# Substitutions in a minibinder against RNA polymerase subunit sigma-24

The target is RNA polymerase subunit sigma-24 from unclassified Flavobacteriaceae.

Target sequence: MNKLTSEDFKMIYDNHFDNLRRYLYYRSGDQDLSADIAQNVFMKIWKKKIDISKGNIKSLLFKMGTDEFISNYRRLKIERDYVNSQDFKLVHETNDQNDFAEKKQKFEKALMTLTDKQRVALLMNKMEGLTYKEIAESLNLSQKAIEKRISLALSALKNNLNDL

Starting binder sequence: MTEKEREIYRIFLKGVKEIKSLKSKKEKEEVAKETKEKIREIAKEVDPSWNDNIAFGLGELNILA

A model of the two together, with the target as the first chain:
């Protein structure tokens, strides 16, 4: 049965929109595009009354967001940015003066040293709290593949972040 | 930064320093859990515009542990 009420939609939106938007931001470097893609995902769920029968809403949202991102970025700046524009972060240079901003910038630079596959798995797990199973469902991969990507991502990040 | 935002940052830095001084993964995870709980409690009183900073702090604690 199609069970999507306005109340269910609002709850899902309130609980997950920022998480999805932030994941897309860390993947793209583009605040406006990230918000647009996240909004498009939620609009699809609402307009099409997509069945959210409690299978795993996180897996679904992140799968839809990833698919929408790939569709919008197929021939876009992100593919080219992995090569050239580490210094060209679309939104970041104007951040407010606070101690978090410096640490956040260092973290974001370290993320860009990862392969796209490693970065995605790490963000979903460590930043947005998805389990390995949820990530595997979102990306249509085995849990073992996700475990390996996260392990490699953590190893690479330690070389860049934990310089004592 | 507001007073609550400064308090979150201090808790974060203390947690990071504590985790880096430990050798045991279990102890690191315990400190990370306690630090995140303190941050989340204060975050209830913080403007939502800070949510991305809070998520960064929670994420880094997860990675360090």
């Amino acid at each position: 049965m199609n069970k999507l009420t306005s109340e269910d939609f609002k709850m899902i939106y309130d609980n997950h929109f920022d998480n999805l938007r932030r994941y897309l931001y860390y993947r793209s470097g583009d605040q406006d595009l990230s918000a647009d893609i996240a909004q498009n995902v939620f609009m699809k769920i609402w307009k099409k009354k997509i069945d959210i029968s409690k299978g795993n809403i996180k897996s679904l949202l992140f799968k839809m967001g990833t698919d929408e991102f790939i569709s919008n970025y197929r021939r876009l700046k992100i593919e080219r940015d992995y090569v050239n524009s580490q210094d060209f972060k679309l939104v970041h240079e104007t951040n407010d003066q606070n101690d978090f901003a410096e640490k956040k910038q260092k973290f974001e630079k370290a993320l860009m040293t990862l392969t796209d596959k490693q970065r995605v798995a790490l963000l979903m797990n460590k930043m947005e709290g998805l389990t390995y199973k949820e990530i595997a469902e979102s990306l249509n991969l085995s849990q073992k593949a996700i475990e390996k990507r996260i392990s490699l991502a953590l190893s690479a990040l330690k070389n860049n972040l934990n310089d004592l | 930064m507001t007073e609550k935002e400064r308090e979150i940052y201090r808790i974060f830095l203390k947690g990071v320093k504590e985790i880096k001084s430990l050798k045991s993964k279990k102890e690191k995870e315990e400190v990370a859990k306690e630090t995140k709980e303190k941050i989340r409690e204060i975050a209830k009183e913080v403007d939502p515009s800070w949510n991305d900073n809070i998520a960064f702090g929670l994420g880094e604690l997860n990675i360090l542990a």

All structures here are computed, and every outcome reflects a prediction about the interface rather than a measured affinity.

## Trial 1: F12W

Problem: What happens when F12W enlarges an aromatic side chain in helix 1 of the starting binder?

Solution: The modelled interface improves greatly, and this variant becomes the running best. Like Phe12, the binder's Trp12 rests against the target's Phe100 and Lys103, while binder Leu13 loses contact with Lys103. The partners at position 12 are unchanged, so the broader indole may simply cover them better.

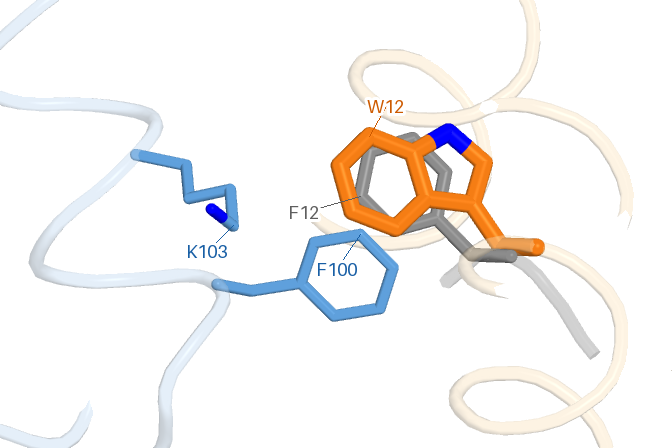
F12W beside target Phe100 and Lys103, with the old side chain gray, the new one orange and target residues blue. Here and below, any dashes link polar atoms that lie close in one sampled model; the description keeps to bonds found in a majority of the models.

## Trial 2: K38I

Problem: K38I replaces a charged residue in binder helix 2 with a branched hydrophobic one. How does the design fare?

Solution: By the model, it is less likely to bind than the running best. Neither Lys38 nor Ile38 touches the target consistently, so the contacts do not explain the result. Lys38 stays.

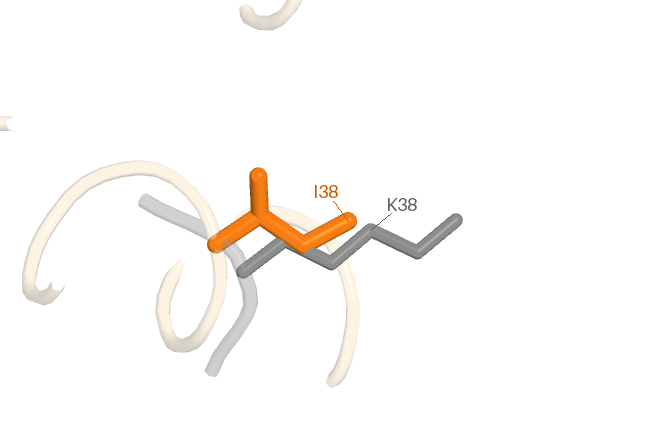
K38I, with no target residue near enough to be drawn.

## Trial 3: F56M

Problem: In binder helix 3, F56M trades a rigid ring for a flexible thioether. What follows?

Solution: The modelled interface deteriorates, and Phe56 is kept. Its ring lies against target Phe100, Lys103, Lys104 and Phe107. Met56 retains Lys104 and Phe107 and reaches target Tyr26, but gives up Phe100 and Lys103, which suggests poorer coverage of this patch.

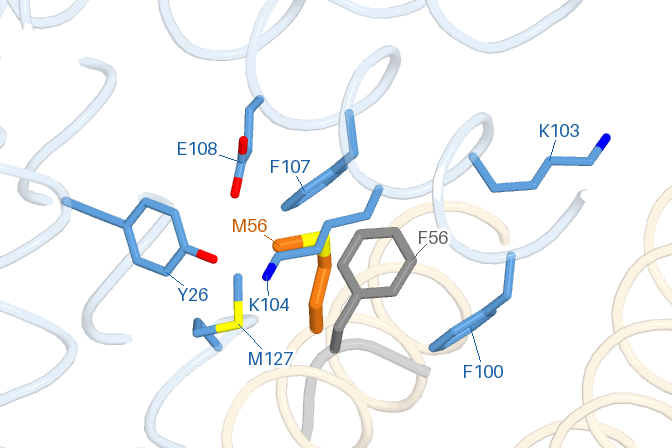
F56M among target residues including Tyr26, Phe100, Lys103, Lys104 and Phe107.

## Trial 4: F56V

Problem: How does a short, branched side chain perform at that position, in F56V?

Solution: The model rates this variant less likely to bind, so the running best stands. Val56 touches target Tyr26, Lys104 and Phe107 but misses Phe100 and Lys103. Binder Asn53 also loses its contact with Phe100 and its hydrogen bond to Lys104. Binder Glu60 settles against Phe107, apparently without making up the difference.

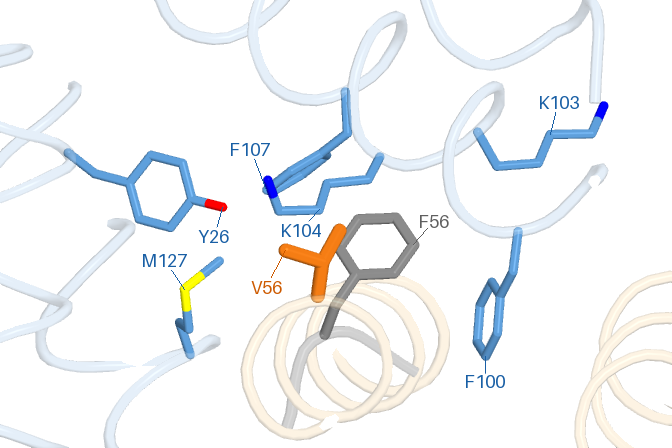
F56V with target Tyr26, Phe100, Lys103, Lys104, Phe107 and Met127.

## Trial 5: D52Y/N53S

Problem: D52Y/N53S turns an acid in binder helix 3 into an aromatic residue and shortens its neighbour. What is the effect?

Solution: The modelled interface deteriorates sharply, and both substitutions are dropped. In the running best, binder Asp52 forms salt bridges with target Arg21 and Arg22, while Asn53 touches target Phe100 and hydrogen-bonds to Lys104. The variant cannot be placed reliably on the target. Lost polar anchoring is a plausible cause, but neither substitution can be blamed individually.

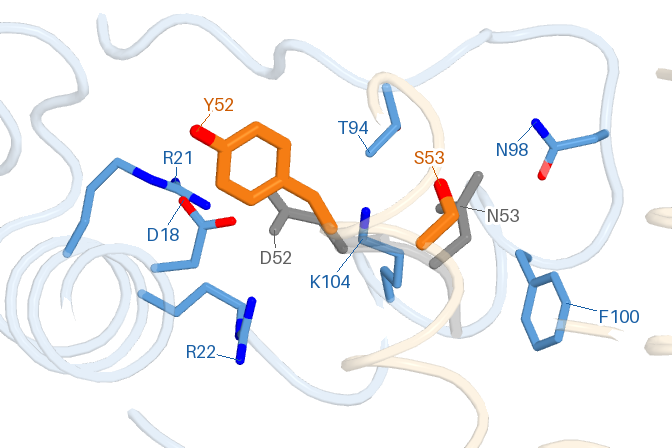
D52Y/N53S laid onto the earlier design's pose, near target residues including Arg21, Arg22, Phe100 and Lys104.

## Trial 6: A55W

Problem: What comes of A55W, which swaps a methyl group in binder helix 3 for a large aromatic side chain?

Solution: Binding becomes less likely, by the model, and Ala55 remains. The alanine touches only target Arg22. Trp55 adds target Tyr26, Phe107, Leu123 and Met127, plus a hydrogen bond to Glu128, but binder Asp52 stops packing against Arg22. The bulk may disturb that neighbouring charge pair, outweighing the wider contact.

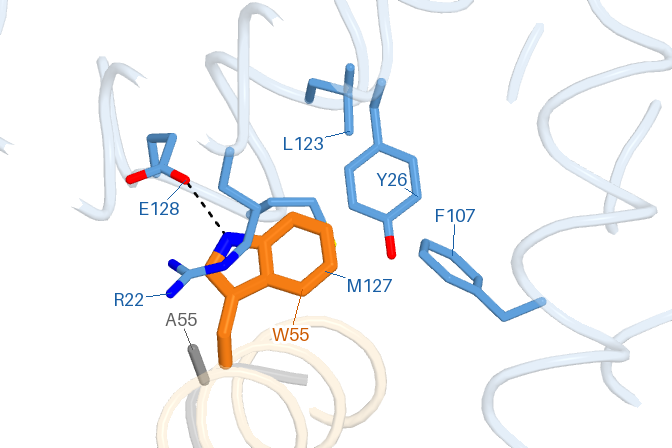
A55W with target Arg22, Tyr26, Phe107, Leu123, Met127 and Glu128.

## Trial 7: A65V

Problem: A65V enlarges the residue at the binder's C-terminal tip. How does the model respond?

Solution: The modelled interface is essentially unchanged. Neither alanine nor valine makes lasting contact with the target from this loop position, which fits a neutral result. The running best keeps Ala65.

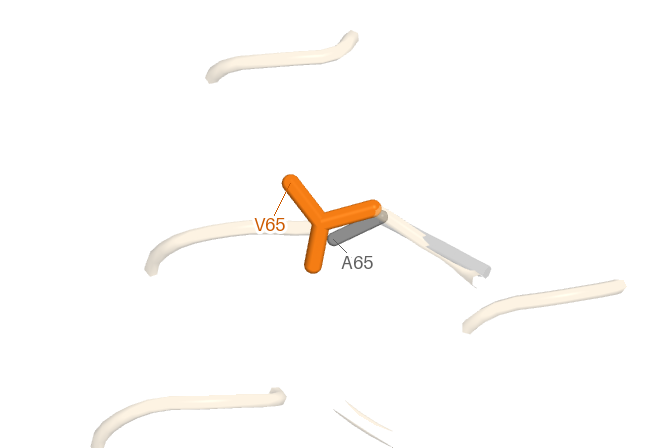
A65V, with no target residue within drawing range.

## Trial 8: F56M/E60I

Problem: F56M/E60I combines methionine at binder position 56 with an acid-to-isoleucine change one helical turn away. What results?

Solution: The modelled interface improves, and both substitutions enter the running best. Glu60 only grazes target Phe107 and Leu161, whereas Ile60 sits against Phe107 and Leu164. Met56 holds target Phe100, Lys104 and Phe107, though not Lys103. Binder Lys20 gains a hydrogen bond to the backbone of target Asn162, and binder Asn53 loses its bond to Lys104.

Since F56M alone is unfavourable on the same background, E60I makes the difference, probably because a nonpolar side chain suits this oily surface better than a carboxylate. Whether Ile60 would do as well beside Phe56 is untested.

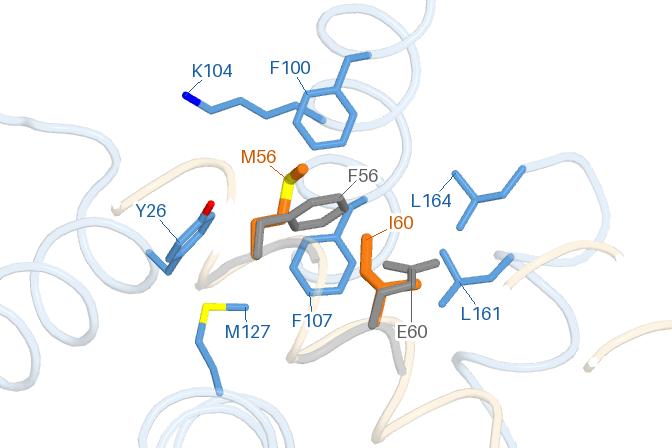
F56M/E60I among target residues including Phe100, Lys104, Phe107, Leu161 and Leu164.

## Trial 9: I63L

Problem: I63L moves a side-chain branch in binder helix 3. How does this isomer compare?

Solution: It is far less likely to bind, by the model, and Ile63 is retained. The isoleucine nestles among target Phe107, Leu122, Lys126, Leu154 and Leu157. Leu63 loses Leu154 and Leu157, suggesting that this pocket selects for shape as well as hydrophobicity.

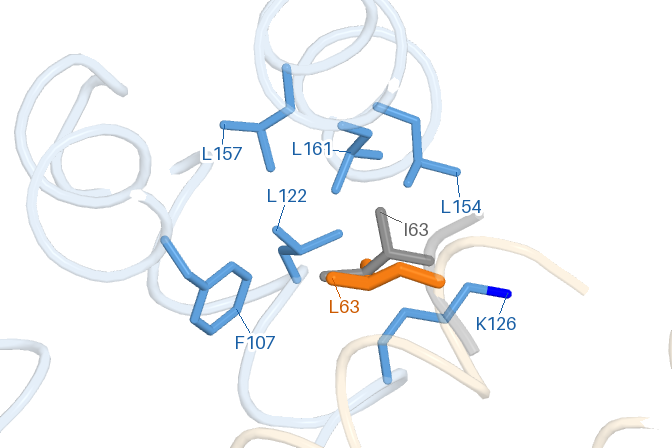
I63L with target Phe107, Leu122, Lys126, Leu154, Leu157 and Leu161.

## Trial 10: M56N

Problem: What does a small polar amide do at binder position 56, in M56N?

Solution: The modelled interface deteriorates, so Met56 stays. Asn56 keeps target Lys104 and Phe107 and hydrogen-bonds to Tyr26, but lacks methionine's contact with Phe100. The new bond seems not to repay the lost nonpolar packing.

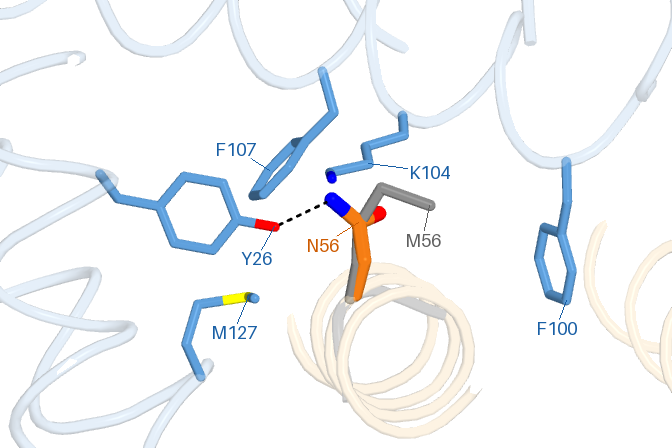
M56N with target Tyr26, Phe100, Lys104, Phe107 and Met127.

## Trial 11: M56Y

Problem: M56Y gives binder position 56 a ring again, now bearing a hydroxyl. How does it fare?

Solution: The model finds it less likely to bind, and the running best is unchanged. Tyr56 keeps target Lys104 but exchanges Phe100 and Phe107 for Tyr26 and Met127. Binder Ile60 also loses target Leu164. The hydroxyl-bearing ring may be unable to settle where methionine does.

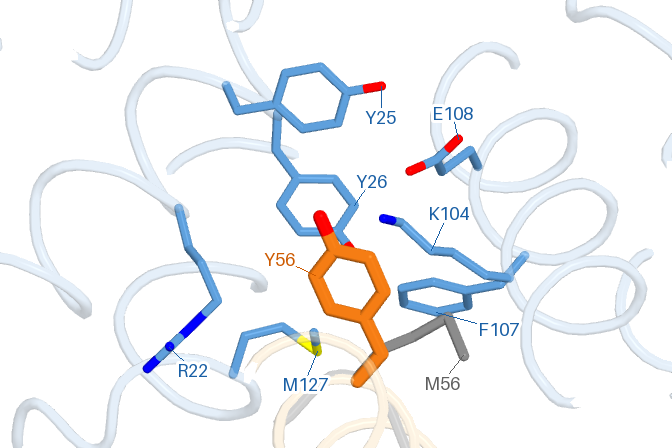
M56Y among target residues including Tyr26, Lys104, Phe107 and Met127.

## Trial 12: Y9W/I60Y

Problem: What is the outcome of Y9W/I60Y, which puts larger side chains in binder helices 1 and 3?

Solution: The modelled interface deteriorates greatly, and neither substitution is kept. Binder Tyr9 lies against target Asp99 and Phe100, whereas Trp9 meets only Phe100. Tyr60 keeps target Phe107 but touches Leu161 in place of Leu164, and binder Lys20 loses its hydrogen bond to target Asn162. Added bulk may shift the fit, though the two effects cannot be separated.

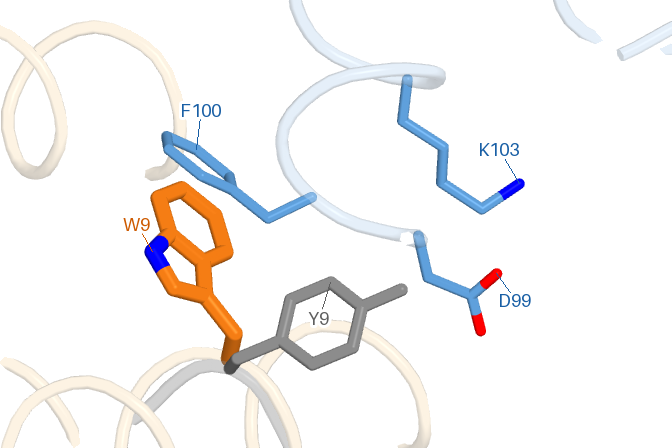
The Y9W substitution beside target Asp99, Phe100 and Lys103.

## Trial 13: Y9R/I60E

Problem: Y9R/I60E places charges at those same binder positions. What does the model predict?

Solution: The variant is much less likely to bind, by the model, and Tyr9 and Ile60 remain. No dependable bound arrangement emerges, so there is no evidence that Arg9 pairs with target Asp99. Losing the ring beside target Phe100, returning an acid to the vicinity of Phe107, or both could be responsible.

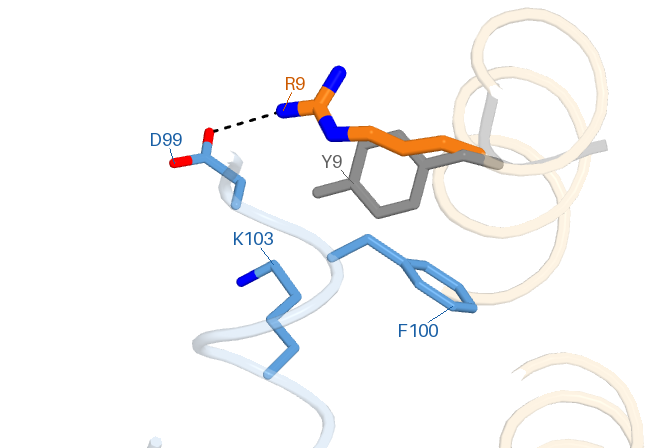
The Y9R substitution beside target Asp99, Phe100 and Lys103.

## Trial 14: G57L

Problem: What happens when G57L replaces a glycine in binder helix 3 with leucine?

Solution: The modelled interface improves, and Leu57 joins the running best. Gly57 has no consistent partner on the target, while Leu57 reaches Phe100. Hydrogen bonds form from binder Tyr9 to target Asp99 and from binder Asn53 to target Lys104, although binder Trp12 loses Phe100. Leucine plausibly fills a gap and may also steady the helix.

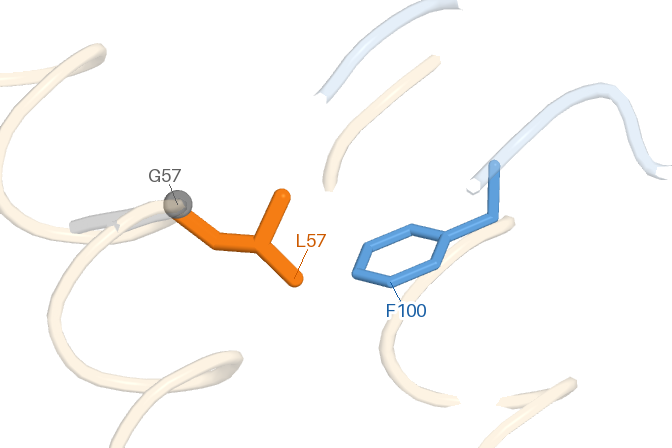
G57L next to target Phe100.

## Trial 15: W50L

Problem: W50L exchanges an indole in binder helix 3 for a smaller aliphatic group. How does the design compare?

Solution: By the model, binding is less likely, so Trp50 is kept. The tryptophan touches target Phe100, whereas Leu50 makes no stable contact. Binder Tyr9 loses Phe100 and its hydrogen bond to Asp99, and binder Asn53 loses its bond to Lys104. Binder Tyr9 and Met56 pick up target Lys103. The large ring may help hold this whole region in register.

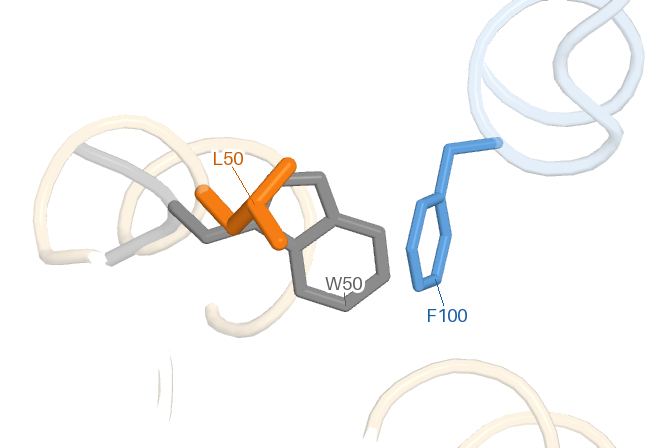
W50L next to target Phe100.

## Trial 16: D52Q

Problem: What follows when D52Q replaces the acid at binder position 52 with a longer, neutral amide?

Solution: The modelled interface deteriorates, and Asp52 stays. Gln52 hydrogen-bonds to target Arg21 and touches Arg22, Tyr25 and Tyr26, while binder Tyr9 and Leu13 gain target Lys103. The salt bridges to Arg21 and Arg22 are gone, however, which suggests that charge matters more here than added surface.

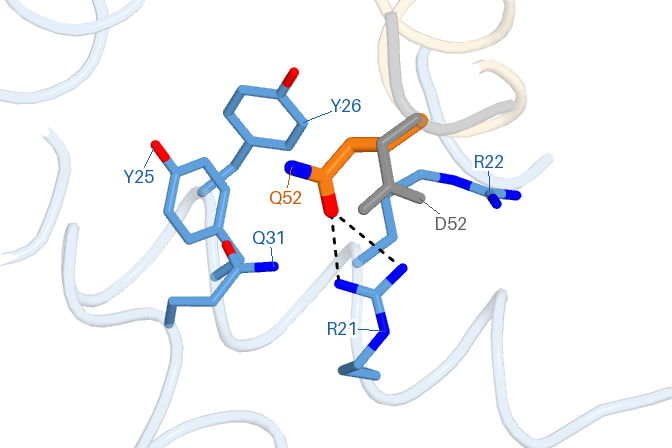
D52Q with target Arg21, Arg22, Tyr25, Tyr26 and Gln31.

## The resulting design: F12W/F56M/G57L/E60I

The overall best design carries F12W/F56M/G57L/E60I and is, by the model, far more likely to bind than the starting one.

Final binder sequence: MTEKEREIYRIWLKGVKEIKSLKSKKEKEEVAKETKEKIREIAKEVDPSWNDNIAMLLGILNILA

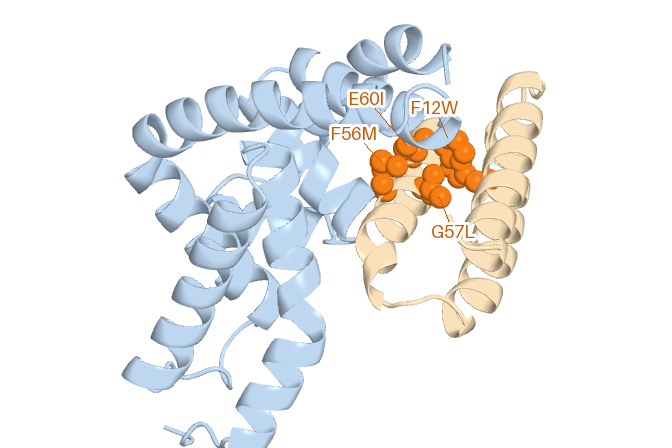
The whole final complex, with the target pale blue, the binder pale orange and side chains that differ from the start as orange spheres.

## What this target wants from a binder

The predictions favour an interface carried mainly by binder helix 3, with nonpolar side chains around target Phe100 and Phe107. Binder Tyr9, Trp50, Asn53, Met56 and Leu57 gather around Phe100, with a large ring preferred at position 50 and leucine over glycine at 57. Binder Met56, Ile60 and Ile63 cover Phe107, and Ile63 also reaches target Leu154 and Leu157. Methionine at 56 is supported only in company with Ile60. Trp12 brings a large predicted gain when introduced, although it is not among the final model's steady contacts.

On the polar side, the predictions favour an acid at binder position 52, facing target Arg21 and Arg22, with a small residue nearby at 55. The final model also has hydrogen bonds from binder Tyr9 to target Asp99, from binder Asn53 to target Lys104, and from binder Lys20 and Asn62 to the target's backbone.

The predictions argue against neutralising binder Asp52, shrinking Trp50, putting tryptophan at 55 or leucine at 63, and using valine, asparagine or tyrosine at 56. Isoleucine at 38 is also disfavoured, despite lacking steady target contact. Extra contacts alone are a poor guide: every substitution that newly reaches target Tyr26 comes with a poorer modelled interface.